An arginine on a helix of the Jg15713 protein from Ditrysia stood out at this site, its charged side chain surrounded by acidic and nonpolar residues of an antibody Fv. All structures and binding effects described here were computed predictions, and none was measured. Residues are numbered sequentially along each chain, not by an antibody scheme.

Target sequence: MESDAVETKQVADLAAISVQSRLLPFWRQVPRAWFVQFEAVVDPLKTSDDQKFRYVLQKLEPSDLQHVTDLLYDTPATDKYATIKRRPIKGGV

Starting Fv: VH: EVQLQESGAELMKPGASVKISCKATGYTYKGDIAEWIKQRPGHSLEWIGEIFPYTGVTYYNEKVKGKVTFTADASSNTAYMQLSSLTSEDSAVYYCAREIGGSIYWGQGTTLTVSS VL: DIELTQSPATLSVTPGDSVSLSCRASQSVYSKLHWYQQKSHESPRLLIKYATILESGIPSRFSGSGSGTDFTLSINSVETEDFGVYFCQQFDRYPFTFGGGTKLDIK

This is the structural model for those sequences.
Amino acid sequence: MESDAVETKQVADLAAISVQSRLLPFWRQVPRAWFVQFEAVVDPLKTSDDQKFRYVLQKLEPSDLQHVTDLLYDTPATDKYATIKRRPIKGGV
Amino acid sequence: EVQLQESGAELMKPGASVKISCKATGYTYKGDIAEWIKQRPGHSLEWIGEIFPYTGVTYYNEKVKGKVTFTADASSNTAYMQLSSLTSEDSAVYYCAREIGGSIYWGQGTTLTVSS
Amino acid sequence: DIELTQSPATLSVTPGDSVSLSCRASQSVYSKLHWYQQKSHESPRLLIKYATILESGIPSRFSGSGSGTDFTLSINSVETEDFGVYFCQQFDRYPFTFGGGTKLDIK
Repeated sequence: MESDAVETKQVADLAAISVQSRLLPFWRQVPRAWFVQFEAVVDPLKTSDDQKFRYVLQKLEPSDLQHVTDLLYDTPATDKYATIKRRPIKGGV
Repeated sequence: EVQLQESGAELMKPGASVKISCKATGYTYKGDIAEWIKQRPGHSLEWIGEIFPYTGVTYYNEKVKGKVTFTADASSNTAYMQLSSLTSEDSAVYYCAREIGGSIYWGQGTTLTVSS
Repeated sequence: DIELTQSPATLSVTPGDSVSLSCRASQSVYSKLHWYQQKSHESPRLLIKYATILESGIPSRFSGSGSGTDFTLSINSVETEDFGVYFCQQFDRYPFTFGGGTKLDIK
């Protein structure tokens, strides 16, 4: 039984889990600082636009998602990350 | 409750270096940003750059390339700006501004005078 | 660099007047613009964040509007403590830049 392909997928899955564990929950109070730390984790790994978009969504609280619901239902074909980063996700003070 | 305290006024000779401090108290958030701004008398505000103390990431205005270095000390919650090779053009008030908890707080300013 | 042009440079008014201060960016900065007030011998104070959001503790007579390249700070019924210089600042792209300021003077 050839298990090299299976082990390669398992290693890739563990690597993805490792990235997830290094990502912090969104800082709604200071989004700009959160994005700086997020990019410090994901950019050295050459993370795709689509994957960065998905990571951001995973780190938002339900109350923060209300600011980007249109992106969930009608996702842009390109520049997904730049689009979500540009949104004013922070609520009032 | 957030309070910023900059180091006191400095009188320096040309060619010297100075390190201006900006201590923040009254908060517990991880994500803050320390901004540095220059204001010469009768002039507008000039952005020098910023440091993200949590990561150590810095961004500088290209105009200050080689003149300015930012550091931060997490244990004392203090941001620093070092200016080197001082000239009379460096005489100004230097503000730190900290983005903390969705607000921006300004220090009282540090007056730097460079004269022979 | 994104240039921010503020107009007028000086505005002389009587307390009770309502005024509008303009800030125009050389390129779109979306809503990434703050407004500050600087009174004589004081540090700047944040008034409006993200072009339109009033900072906590700032009187409701202050408001901000606009997006993209054209921004307005409005003061409804100016009070004597409002005299000073007002700056806009963009934070969309490096280097961050400030406008030249509008001085609000008593007539």

That arginine, target R32, formed salt bridges with heavy-chain E35, E50 and E99 and lay against heavy-chain I33 and F52 and light-chain F96. The heavy chain also covered target W27, V30, A33 and V36, while the light chain reached target R86 and K90.

Round 1 combined heavy-chain D32L, E35G, E50K and V57M, and the variant was expected to be a far weaker binder than the start. It could not be placed reliably on the target. E35 and E50 had both paired with target R32, so removing one charge and reversing the other probably made that pocket hostile to arginine, although no substitution was isolated. The start remained the running best.

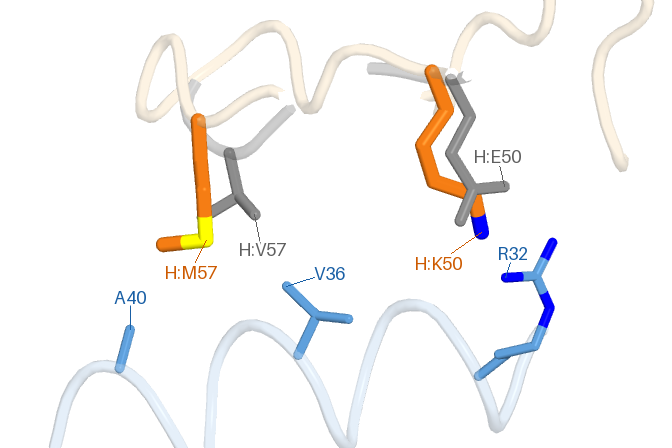
Heavy-chain E50K and V57M overlaid on the earlier pose near target R32, V36 and A40, with old side chains gray, new ones orange and target residues blue. These views use one predicted model apiece and draw its polar contacts as dashes; only those that persist from model to model count as bonds in the text.

In round 2, heavy-chain G101F and G102N were predicted to stabilize the complex. Of these CDR-H3 glycines, G101 had only grazed the target, while G102 made a backbone hydrogen bond to target Q29. N102 kept that bond, added hydrogen bonds to the backbone of target R28 and G91, and rested against Q29 and K90. F101 met target Q29 through both packing and a backbone hydrogen bond, and heavy-chain Y29 and I100 gained contact with target V30. The pair seemed to fit the target's loops more closely, and both were carried forward.

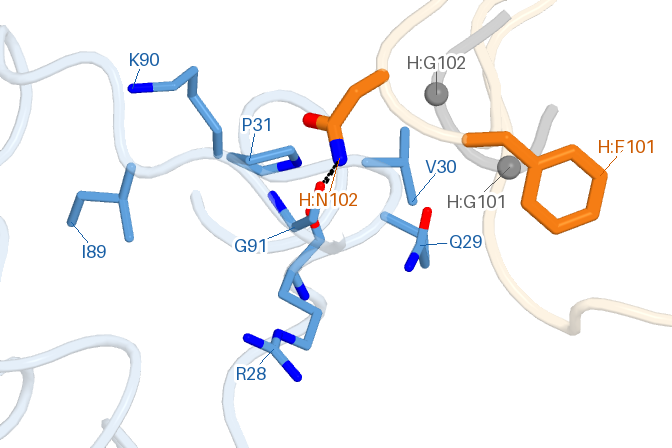
Heavy-chain G101F and G102N with target R28, Q29, V30, K90 and G91.

Round 3 brought heavy-chain D32H and Y54L together with light-chain Y30Q and I53L, a set predicted to destabilize the complex severely. No dependable pose emerged. Heavy-chain Y54 had lain against target L24 and W27, and light-chain Y30 against target R86, so the loss of broad aromatic surfaces may have contributed. The set was dropped.

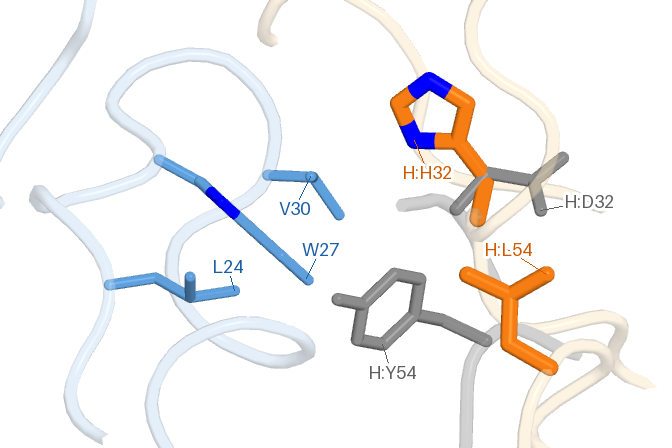
Heavy-chain Y54L and D32H overlaid on the earlier pose beside target L24, W27 and V30.

With heavy-chain E35Q, E99Y and N102R and light-chain F96L, the round 4 variant was expected to be a much weaker binder than the running best. Its position on the target was uncertain. The replaced glutamates and phenylalanine had all contacted target R32, and heavy-chain N102 had lain beside target K90. Removing acids and adding an arginine plausibly clashed with this basic surface, but the effects could not be separated.

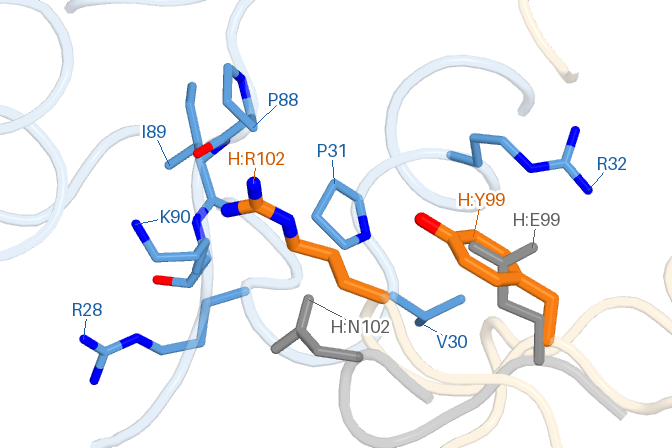
Heavy-chain N102R and E99Y superimposed on the earlier pose with target R28, V30, R32 and K90.

Round 5 made a single substitution, light-chain K32R, which was predicted to stabilize the complex. Like the lysine, the arginine lay against target R86, and light-chain D92 now formed a salt bridge with that residue. Flat guanidinium groups can stack despite their like charge, particularly with a carboxylate nearby, which may explain the gain. This became the running best.

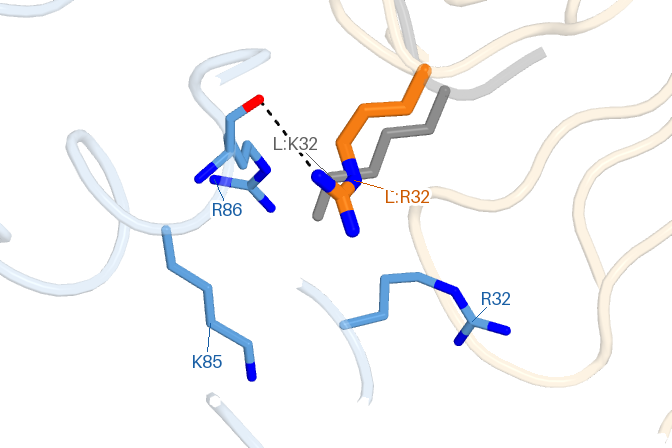
Light-chain K32R with target R32, K85 and R86.

Heavy-chain Y54E and F101S and light-chain R32Y and Y50M followed in round 6 and were predicted to destabilize the complex greatly. The original residues had touched target W27, Q29, R86 and P88, respectively. With changes scattered across the interface and no trustworthy pose, the loss could not be traced to any one of them.

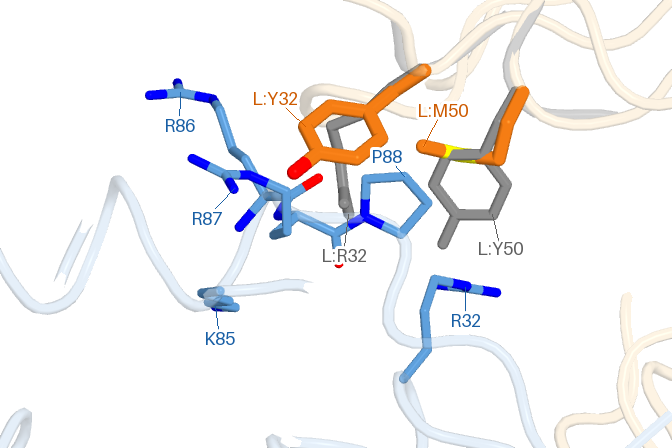
Light-chain R32Y and Y50M overlaid on the earlier pose near target K85, R86 and P88.

Round 7 joined heavy-chain D32L and E35D to light-chain I53K and F96E, giving what was expected to be a far weaker binder. The new contacts could not be established. Light-chain I53K put a positive charge where isoleucine had touched target K90, and F96E removed a ring from beside target R32. Either could have hurt, and an extra acid at the arginine's pocket did not rescue the combination.

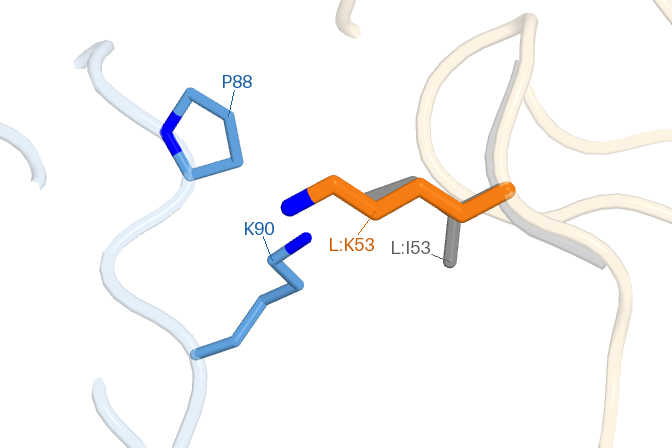
Light-chain I53K superimposed on the earlier pose with target P88 and K90.

Heavy-chain Y29H, in round 8, left predicted stability about the same. Tyrosine had touched target W27 and V30, whereas histidine touched only W27. The smaller ring apparently sufficed, but the running best did not change.

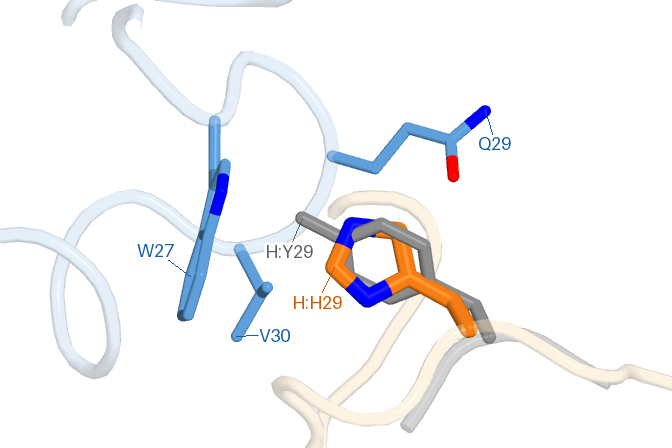
Heavy-chain Y29H beside target W27, Q29 and V30.

Round 9 tested heavy-chain I33L, and the result was expected to be a weaker binder. Leucine retained contact with target R32 and A33 but lost V30. Nearby, heavy-chain F52 picked up target W27 and Q37, while heavy-chain T55 lost Q37. Because the two isomers differ only in branching, the shape of isoleucine probably suited this spot better, and it stayed.

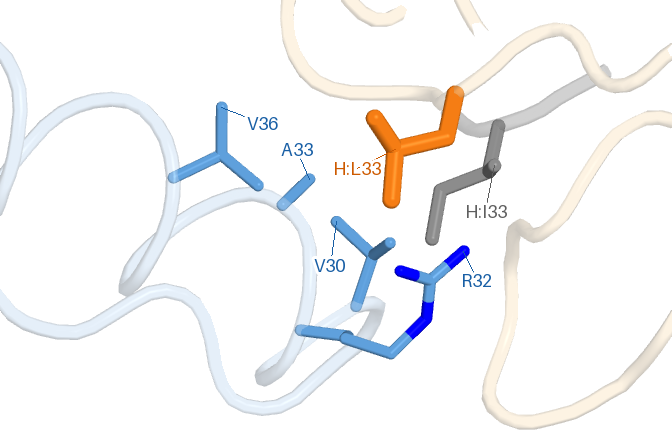
Heavy-chain I33L among target V30, R32, A33 and V36.

In round 10, light-chain I53T was predicted neither to stabilize nor to destabilize the complex appreciably. Nonpolar contact with target K90 gave way to a hydrogen bond. Lysine offers both a hydrocarbon stem and a polar tip, so this looked like an even trade. The threonine was not kept.

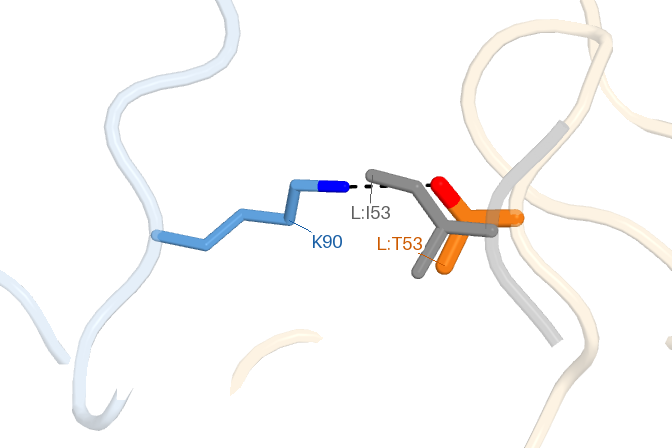
Light-chain I53T next to target K90.

Round 11 paired light-chain Y30R with R32N and was predicted to destabilize the complex sharply. Both old side chains had rested against target R86. Now R30 brought a like charge close to it, and N32 made no lasting contact. The pose shifted, light-chain D92 lost its salt bridge to target R86, and light-chain Y50 left target P88. Repulsion without compensating packing was a likely cause.

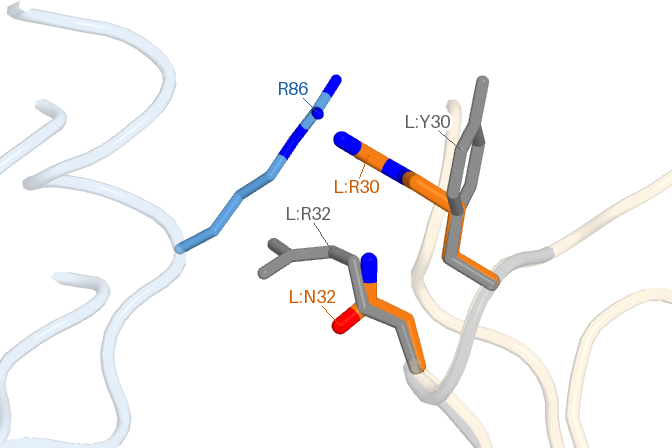
Light-chain Y30R and R32N near target R86, with the old binder overlaid on the new pose.

Heavy-chain D32N and E99Y made up round 12, whose variant was expected to be a much weaker binder. No reliable pose was found. D32 had merely brushed target V30, whereas E99 had formed a salt bridge with target R32. Exchanging that acid for a bulky ring, as in round 4, seemed the likelier cause, although every variant altering heavy-chain D32 had also fared poorly.

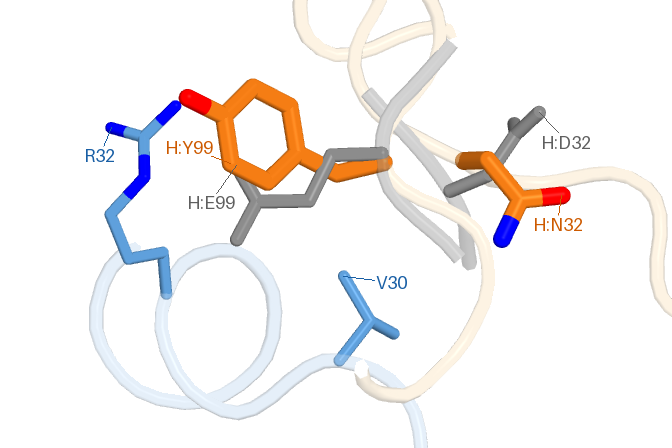
Heavy-chain E99Y and D32N overlaid on the earlier pose with target V30 and R32.

Round 13 introduced heavy-chain D32N and F101L with light-chain R32S and I53P, and together they were predicted to destabilize the complex strongly. Heavy-chain L101 preserved the contacts with target Q29, and N32 only skimmed the surface. However, light-chain S32 and P53 lost their hold on target R86 and K90, respectively, and heavy-chain I100 lost target V30. This missing packing offered the most visible explanation.

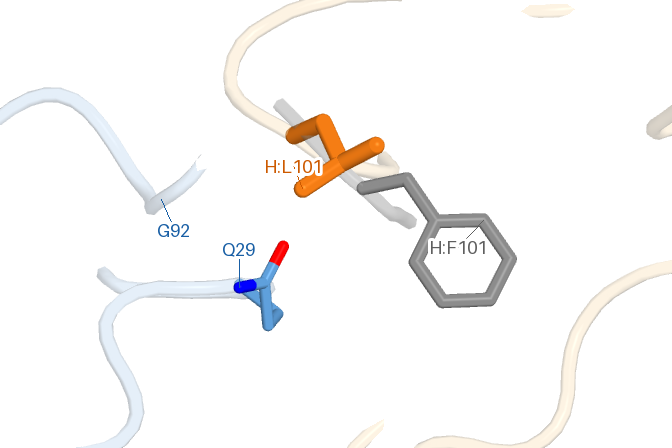
Heavy-chain F101L with target Q29 and G92.

After heavy-chain T55I in round 14, the Fv was expected to bind about as well as the running best. Isoleucine kept the contact with target Q37 and also reached V36, but the added nonpolar contact brought no clear gain. The round 5 design remained the running best.

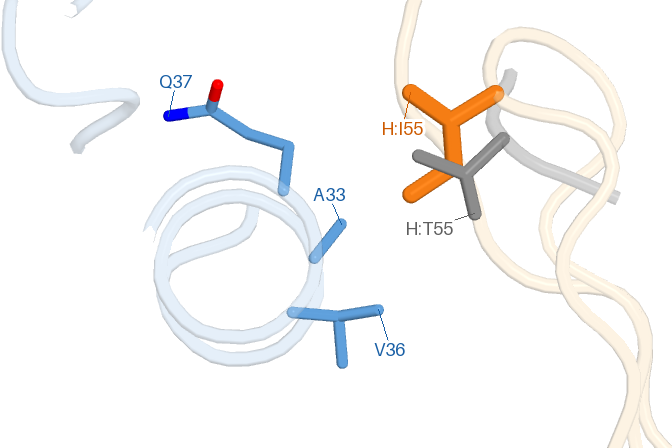
Heavy-chain T55I beside target A33, V36 and Q37.

Light-chain F96P, in round 15, was predicted to destabilize the complex. Phenylalanine had lain against target R32, and proline made no consistent target contact. An aromatic ring can interact favorably with arginine, so its loss was a plausible cause, though proline may also have strained the loop. F96 stayed.

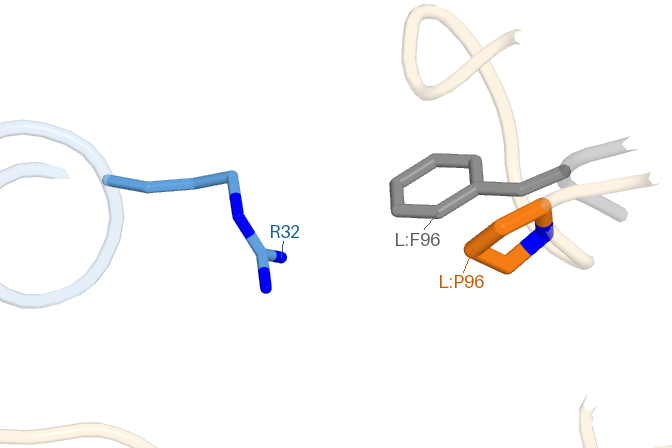
Light-chain F96P with target R32.

Round 16 combined heavy-chain Y29H, E35Q and T55I with light-chain Y50D, yielding what was expected to be a stronger binder. Heavy-chain H29 kept target W27 but not V30, Q35 gave up the salt bridge and only grazed target R32, and I55 extended from target Q37 to A33 and V36. Light-chain D50 touched target P88, as the tyrosine had. Heavy-chain K30 replaced Y54 against target W27, while heavy-chain I33 and V57 lost target R32 and V36, respectively.

These contacts did not readily explain the gain, and Y29H and T55I had each been neutral alone. Light-chain D50 may have complemented the basic stretch around target P88, or heavy-chain Q35 may have eased crowding among the acids. All four substitutions were carried forward.

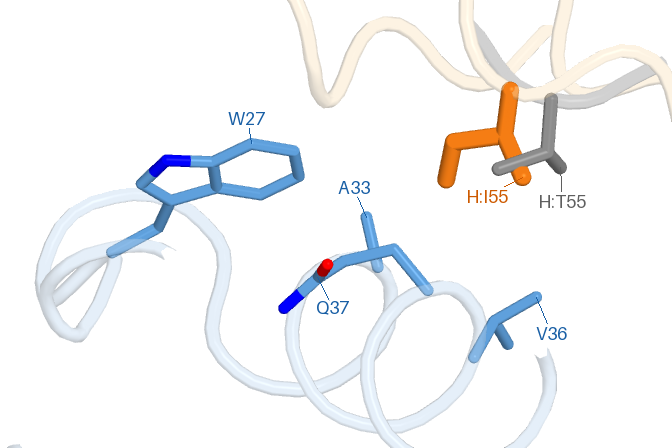
Heavy-chain T55I with target W27, A33, V36 and Q37.

The round 16 design was the best overall and was expected to be a far stronger binder than the start, with moderate confidence in its modelled interface. It carried heavy-chain Y29H, E35Q, T55I, G101F and G102N and light-chain K32R and Y50D.

Final Fv: VH: EVQLQESGAELMKPGASVKISCKATGYTHKGDIAQWIKQRPGHSLEWIGEIFPYIGVTYYNEKVKGKVTFTADASSNTAYMQLSSLTSEDSAVYYCAREIFNSIYWGQGTTLTVSS VL: DIELTQSPATLSVTPGDSVSLSCRASQSVYSRLHWYQQKSHESPRLLIKDATILESGIPSRFSGSGSGTDFTLSINSVETEDFGVYFCQQFDRYPFTFGGGTKLDIK

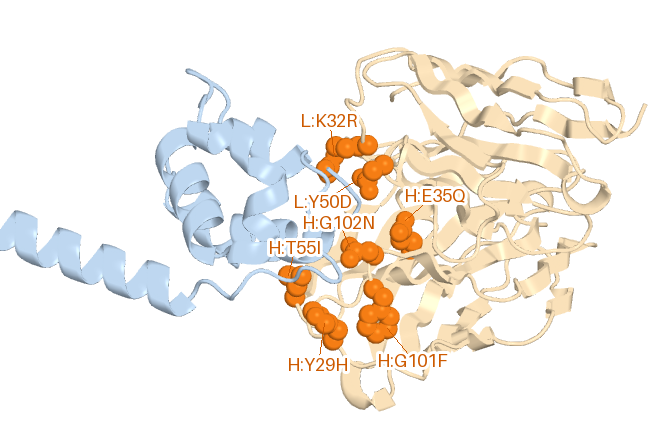
The whole final complex, with the target pale blue, the binder pale orange and side chains that differ from the start as orange spheres.

Overall, the predictions favored meeting target R32 with acids at heavy-chain 50 and 99 and an aromatic ring at light-chain 96, while heavy-chain 35 could be glutamine, at least in the final combination. They preferred isoleucine at heavy-chain 33 against target V30 and A33, and the heavy-chain F101 and N102 pair for packing and backbone hydrogen bonding around target Q29. Target R86 was best served by light-chain Y30 and R32 alongside it and D92 as its counter-charge. Heavy-chain 29 and 55 and light-chain 53 tolerated modest changes. The predictions disfavored leucine at heavy-chain 33, proline at light-chain 96, and combinations that replaced heavy-chain E50 or E99 or stripped the packing from target R86.